Tuning a helical minibinder against a Vibrio DUF6933 protein

The target, a DUF6933 domain-containing protein from Vibrio parahaemolyticus (possibly one domain of it): MYQLRCTKKSQDLLGLRPQDLSDIESEHHILGNWYMHTFTQERQKCLFFMEEKTLMSFVLIGFKKSEFKHFNEAFKSGLLTLLELENAPNEILSSFENAEPNISFTKTDSRKLLGHVNDKMSLYQDFIYSDGGFEHCDLAQITAKLIECLKKSWIGHYQ

The starting binder, 81 residues long: NLEKILEELAEKIMKLIEEFNEVAEKIEEEEEKGEEDEEEEMKDYLELRKLLIQILLNIADYEEVEKELEKKSGGKHGHKN

A model of the two together, with the target as the first chain:
């Protein structure tokens, strides 16, 4: 069971009406709770996801309302790529691949976490631009750069 | 034996989850009080990611041993698959 805490803009992008939103559940499961936001770059609508506890994040590009029926599969695919880049064991990747994701959508509940969302989303946009735009970038590589950038910022800033 | 290995893996997983929750609670408490230090907070997020991967690895090991135990017992645990 995944809870996606959706910003108003991301709700609008997916066509989520108020009745499509669930109440926020206070219980948190490992990898179960995510923030979802959207941004537009080079006239492409993108979805940004961030795990609530670890701040691990990924992006899906070119998402349209007509593709909402594939949303759960797209989310699962992005999550599997992220976990692979974080060195999750292959046995766990196979388990996630074989499971059908159950997703509920909620409102956001933390301005602080939204601050983290905006910061990381801005870094994604910067790396997409720096790599030469969507024609030349690889989102999995940008996710890997963000993982590496977090480690280097920590080491370089204080050494 | 396989049953002892399962007990040891379960204890390890529970300890890792406890460590994960302690670090997550530390971050939340410091941010609620406005006492967060940027360097320490980033270090704590990296620790959470390391703990998450360790938890997933040990869960994978637990499931593999559990399957092997099922093979040796003839695969007939009525309710425990």

The site combined a greasy patch, including target I30, L31 and I92, with a ridge around T54, L55 and M56 and a helical stretch bearing L150 and W154. Charged target residues such as K53, E86 and K112 lay among them. The binder laid its second helix across this surface and made further contacts from its first.

Nothing was measured in a lab: the structures and the outcomes are all computer predictions. Each candidate was built on, and compared with, the best design so far, called the reference.

1. The candidate was R49->H, in the binder's second helix. R49 had hydrogen bonded to the backbone of target T54 and L55, packed against T54, M56 and L150, and formed a salt bridge with E86, though it also sat near the positive K120. Against the starting design, the substitution was predicted to leave a poorer binder, and it was dropped. The variant could not be placed on the target with confidence. Histidine is shorter than arginine and usually neutral, so it probably could not serve both the backbone and the acid.

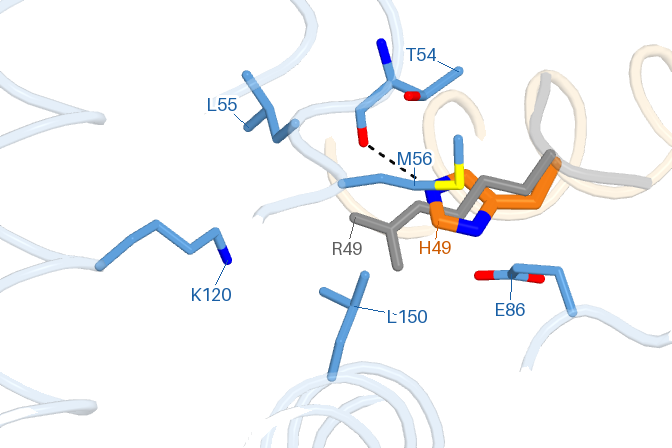
R49->H among target T54, L55, M56, E86, K120 and L150, with the old side chain in gray, the new one in orange and target residues in blue. Each close-up shows one of several predicted models, with close polar atoms joined by dashes; the discussion ignores those that don't recur across predictions.

2. The substitutions were E39->K/L52->V, both in the second helix. E39 had no lasting contact with the target, while L52 rested on target L31 and M56. The modelled grip tightened, and this became the reference. K39 lay against target H157, V52 touched I30 and L31, and binder E31 gained a backbone hydrogen bond with target K112. A smaller residue at 52 may have let the helix settle more comfortably, or the lysine may have usefully extended the interface. Neither was tested alone.

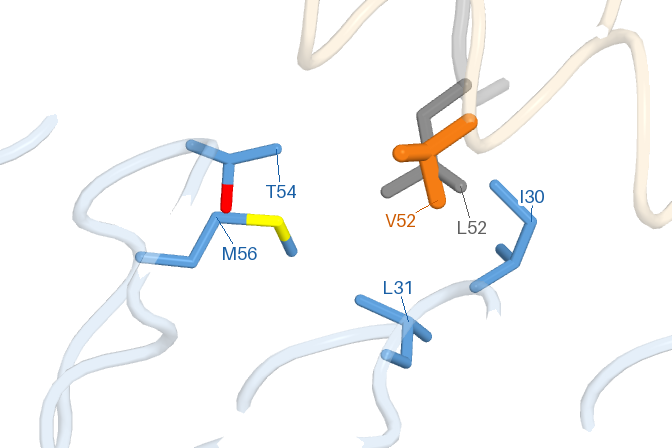
L52->V beside target I30, L31, T54 and M56.

3. Next came E36->K/R49->E. E36 sat in the binder's connecting loop without a steady partner, and R49 still held the target's T54 and L55 backbone and E86. The predicted verdict was a large loss, with no dependable binding position, so the reference stayed. Glutamate cannot donate arginine's hydrogen bonds and would bring a negative charge toward target E86. Since histidine had also fared badly at 49, that position is the likelier cause, although the loop substitution was not tested separately.

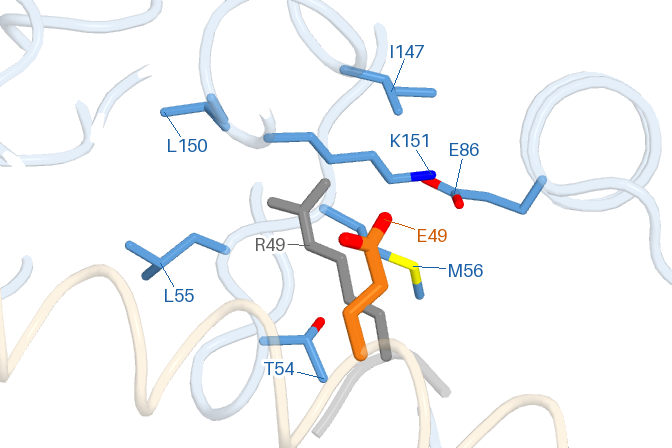
R49->E with target T54, L55, M56, E86, I147, L150 and K151.

4. This candidate combined K43->T/Y45->W in the second helix. K43 had packed against target W154 and Y158, hydrogen bonding to the latter, and Y45 had lain on T54 and L55. The pair was predicted to make a far poorer binder and was set aside. No reliable arrangement of the complex emerged. Threonine is short and less comfortable in a helix, and tryptophan may have been too broad for the tyrosine's place. Either could have been responsible.

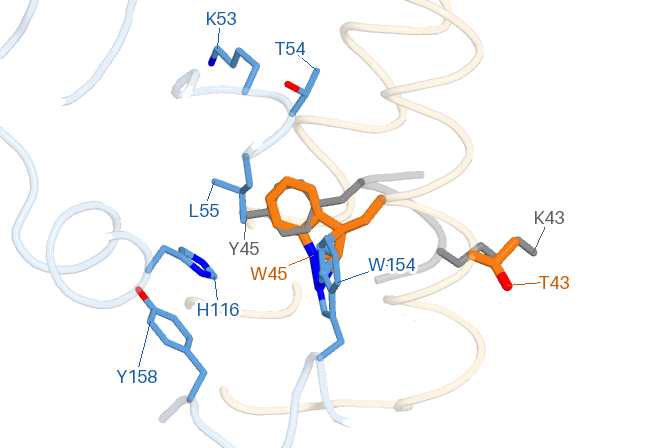
K43->T/Y45->W near target K53, T54, L55, H116, W154 and Y158.

5. The substitutions were I17->A/L48->A, one in each helix. I17 had no persistent target contact, and L48 only grazed target K53 and T54. The computed grip loosened, and the reference was kept. A48 still brushed the same residues, but the binder shifted. Its A24 and E28 found new contacts around target H28, while F20 lost H28 and T54 and E31 lost its backbone bond with K112. Large hydrophobic residues can brace a binder's helices against each other, so trimming these two may have disturbed the scaffold.

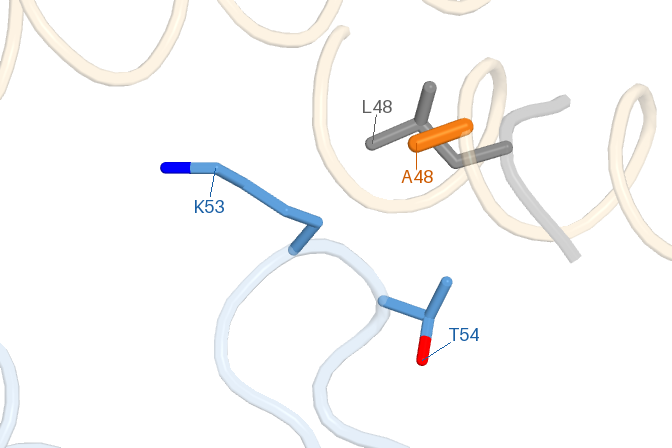
L48->A next to target K53 and T54.

6. Here the pair was E31->D/L56->Y. Binder E31, in the first helix, had packed on target K112 and made hydrogen bonds with K112 and H116. L56, in the second, had sat among target I30, I92 and F96. The prediction came back as a heavy loss, and neither was kept. D31 still touched K112 but made neither hydrogen bond. Y56 retained the leucine's partners, added L31 and bonded to the backbone of I30. Those additions did not rescue the design, perhaps because aspartate fell short or the ring crowded the patch.

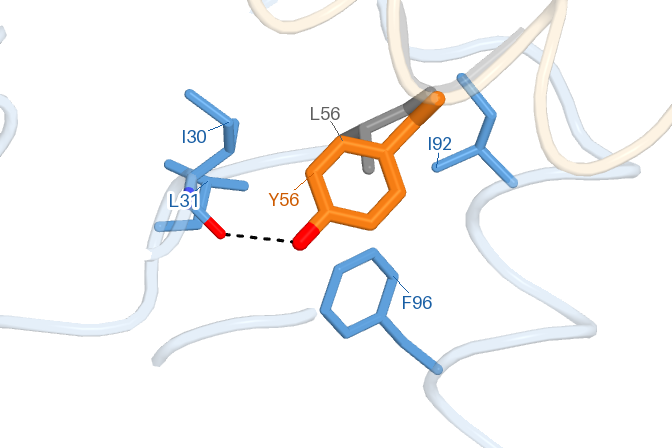
L56->Y among target I30, L31, I92 and F96.

7. The candidate carried Y45->F/I53->Q in the second helix. Y45 had covered target T54 and L55, and I53 had leaned on A88. Against the reference, this was expected to bind far more poorly, and it was discarded. Where the variant would sit was uncertain. Phenylalanine removed only a hydroxyl, one with no steady hydrogen bond to the target, while glutamine put a polar group in a hydrophobic contact. That makes position 53 a plausible culprit, but both candidates that altered Y45 lost heavily, so it cannot be cleared.

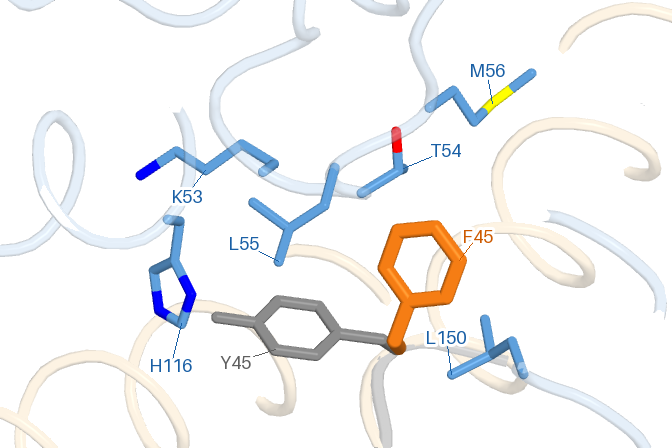
Y45->F, laid onto the reference's pose, with target K53, T54, L55, M56, H116 and L150.

8. The substitutions were F20->M/L48->D. F20, in the first helix, had spanned target H28, I30, K53 and T54, while L48 lightly brushed K53 and T54. The predicted grip loosened sharply, with no trustworthy docking position, and the reference held. Methionine lacks the flat face of an aromatic ring, and aspartate is a poor helix former that is costly to bury. This was another loss involving L48, hinting that it mattered more than its light contact suggested, though both times another substitution came along.

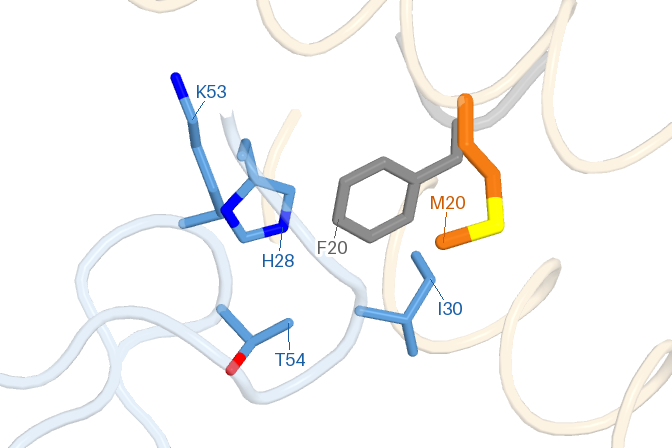
F20->M, overlaid on the reference's pose, beside target H28, I30, K53 and T54.

9. This candidate was I5->R/F20->Y, both in the first helix. I5 had no steady contact, and F20 lay against target H28, I30, K53 and T54. The computed verdict was neutral, so the reference did not change. R5 found no partner. Y20 kept H28, I30 and K53 and added a hydrogen bond to H28, but lost T54, and binder E31 lost its backbone bond with target K112. Keeping the ring apparently preserved most of the fit, with gains and losses roughly cancelling.

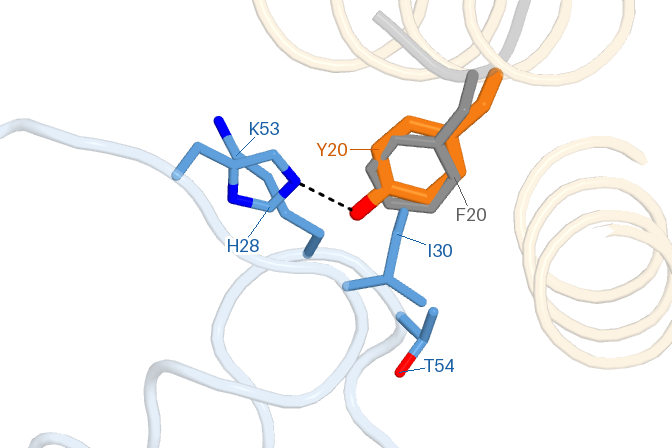
F20->Y with target H28, I30, K53 and T54.

10. The single substitution was V52->F, where the binder's valine had nestled against target I30 and L31. It was predicted to leave a much poorer binder and was rejected. The variant had no convincing placement on the target. Leucine and valine had both been accommodated here, so the likely trouble was size and shape: a rigid ring may have propped the second helix off the surface.

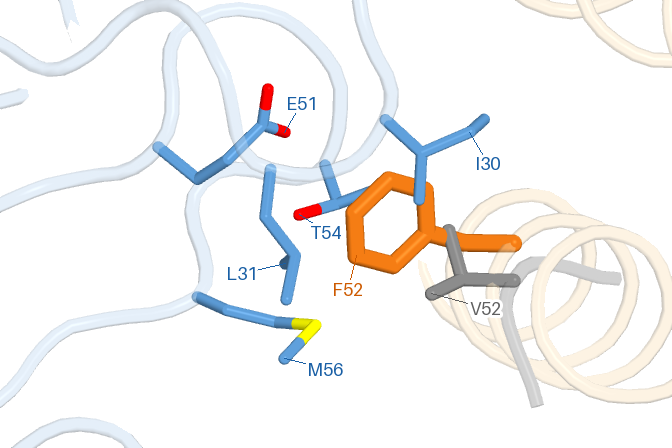
V52->F near target I30, L31, E51, T54 and M56.

11. The candidate was D61->R, farther along the second helix, where the aspartate had sat close to the equally negative target E91. The modelled grip tightened, making this the new reference. R61 formed a salt bridge with E91, and binder E31 exchanged its backbone hydrogen bond with target K112 for a salt bridge. With only one substitution, the credit is clear, and the likely reason is that a repulsion became an attraction.

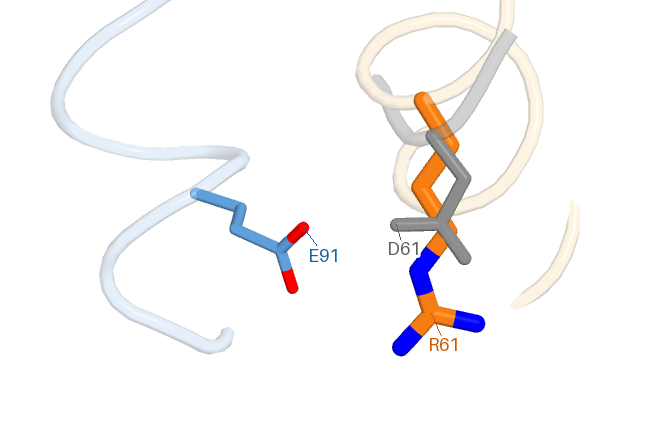
D61->R beside target E91.

12. The pair was E38->Y/K43->R, near the start of the second helix. In the current reference, neither residue held a steady target contact. The predicted verdict was no real change, and neither was carried forward. Y38 skimmed target S153, while R43 packed on W154 and hydrogen bonded to Y158. These contacts were at the rim, where competition from water may have left them worth little.

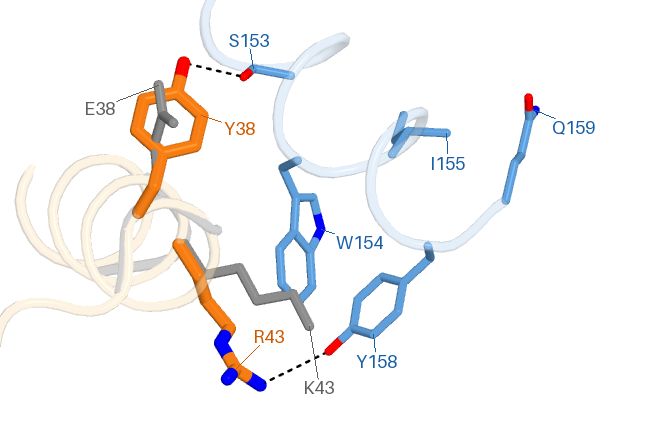
E38->Y/K43->R near target S153, W154, I155, Y158 and Q159.

13. The substitutions were E31->Y/L56->W. Binder E31 had a salt bridge with target K112 and a hydrogen bond to H116, and L56 touched target I30, L31, I92 and F96. Against the reference, the result was predicted to be a far poorer binder, and it was dropped. Y31 kept only its packing on K112. W56 left I30 and F96 and reached toward L83, A88 and P89. Binder E41 and Y45 picked up target K112, but E28 lost its salt bridge to K53, Y45 lost T54 and L46 lost K151. The rearrangement suggests that tryptophan was too bulky, though the missing glutamate may matter as much. Positions 31 and 56 were only ever changed together.

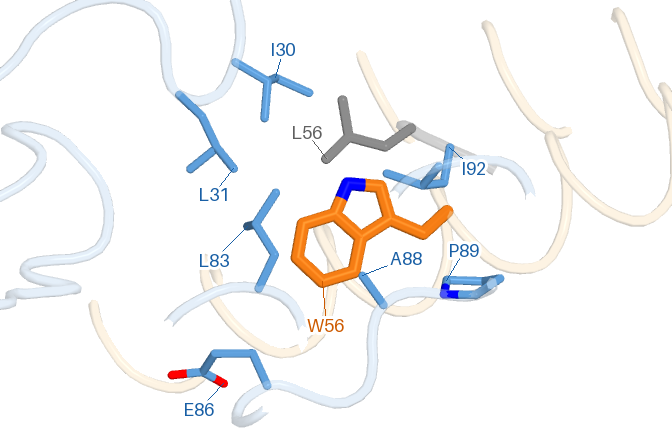
L56->W among target I30, L31, L83, E86, A88, P89 and I92.

14. This candidate joined M42->N/A60->V, far apart on the second helix. M42 had rested on target L150 and S153, and A60 on E91. The computed grip tightened, and the pair entered the reference. N42 stayed on L150 and made a hydrogen bond to S153, while V60 touched both E91 and S95. Binder V52 and L56 let go of target L31. A polar partner for the serine and a fuller fit at 60 are both reasonable explanations, and their shares are unknown.

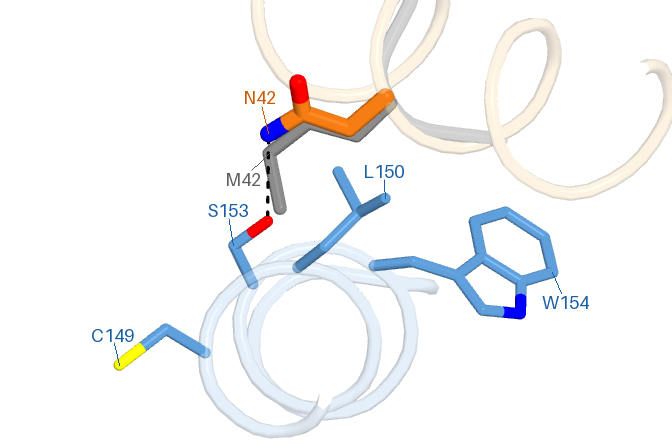
M42->N with target C149, L150, S153 and W154.

15. The substitution was G34->K, in the binder's loop, where glycine had no regular contact with the target. The predicted verdict was a loss, so glycine stayed. Lysine made no steady contact either, and the interface offers no explanation. Glycine can adopt backbone angles that other residues resist, which the turn between the helices may have needed.

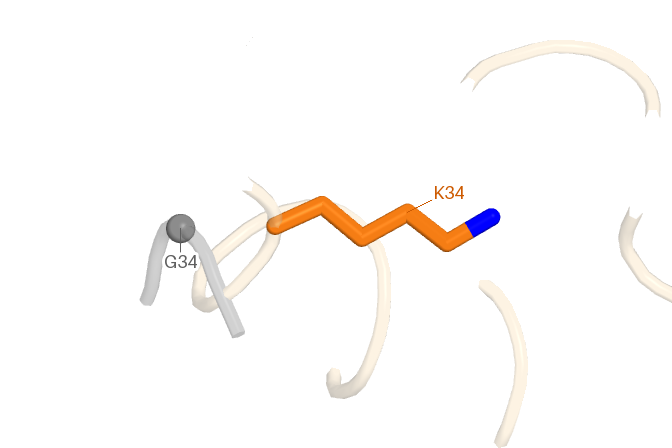
G34->K, with no target residue close enough to be drawn.

16. The candidate was K43->R alone, with the binder's lysine now lying on target W154. It was predicted to leave binding essentially unchanged and was not adopted. Arginine lay on the same tryptophan. In line with candidate 12, either long, positive side chain seemed to suit this spot.

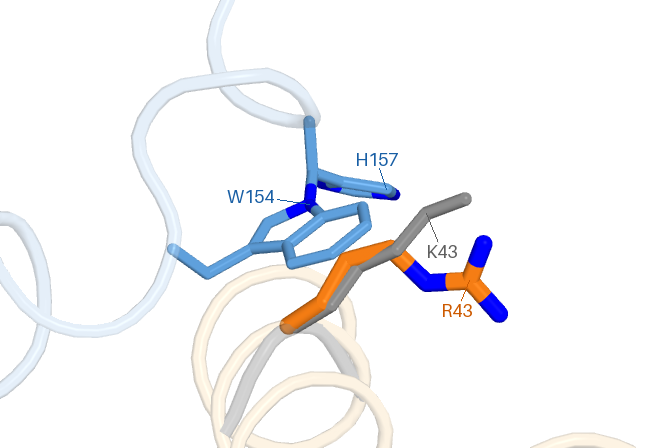
K43->R beside target W154 and H157.

17. The substitution was E28->D in the first helix, where the glutamate had formed a salt bridge with target K53. The modelled grip neither tightened nor loosened, and E28 was retained. Aspartate paired with target K112 instead. With two lysines in range, one salt bridge apparently stood in for the other.

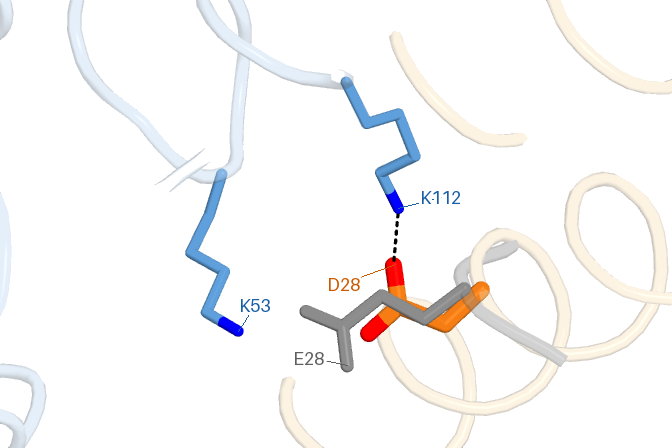
E28->D with target K53 and K112.

18. The pair was N1->G/L69->Y, at the binder's N terminus and late in its second helix. Neither residue had a steady target contact. The computed verdict was neutral, and the reference stood. The replacements found no partners either, as would be expected for positions outside the interface.

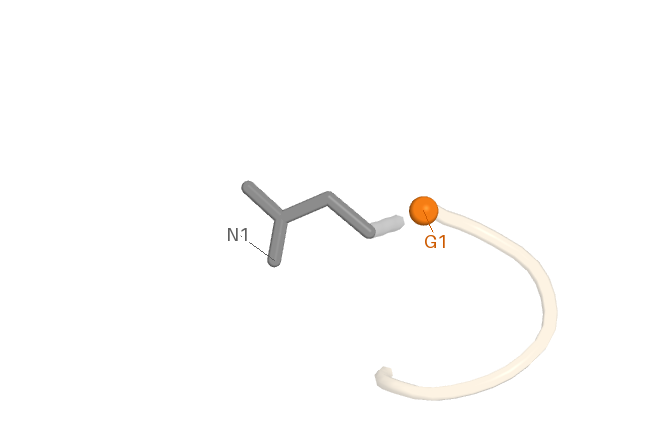
N1->G, with no target residue near enough to show.

The best design overall was candidate 14, carrying E39->K/M42->N/L52->V/A60->V/D61->R. It was predicted to bind far better than the starting design, with a confidently modelled interface.

Its sequence: NLEKILEELAEKIMKLIEEFNEVAEKIEEEEEKGEEDEKEENKDYLELRKLVIQILLNIVRYEEVEKELEKKSGGKHGHKN

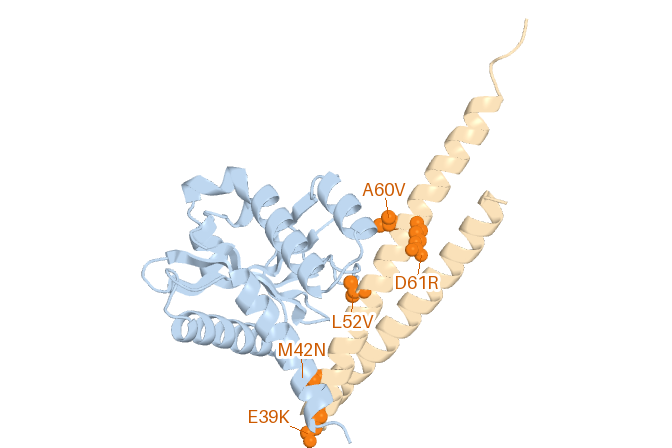
The final complex, with the target in pale blue, the binder in pale orange and the side chains that differ from the start as orange spheres.

For this target, the predictions favor a helix anchored by arginine at binder position 49, reaching the target's T54 and L55 backbone and E86. Around it they favor keeping the binder's Y45 on target T54 and L55, L46 on L150 and K151, and an aromatic residue at 20 against H28, I30 and K53. The hydrophobic patch appears to suit moderate aliphatic side chains: binder V52 and I55 on target I30, I53 on A88, and L56 among I30, I92 and F96.

At the edges, the predictions favor complementary charge and polarity. The clearest case is arginine at binder 61 opposite target E91. They also support an acid at 28 near the target's lysines, glutamate at 31 for K112 and H116, and lysine or arginine at 43 over W154. The binder's K39 at target H157, N42 at S153 and V60 at E91 and S95 belong to the favored design, though each arrived as half of a pair.

The predictions argue against replacing the binder's R49, putting a large ring at 52, leaving an acid at 61 or swapping loop glycine 34 for lysine. Less certainly, because the substitutions were paired, they discourage aromatics at 56, a polar residue at 53, changes to E31 or Y45, and stripping the hydrophobic side chains from 17 and 48.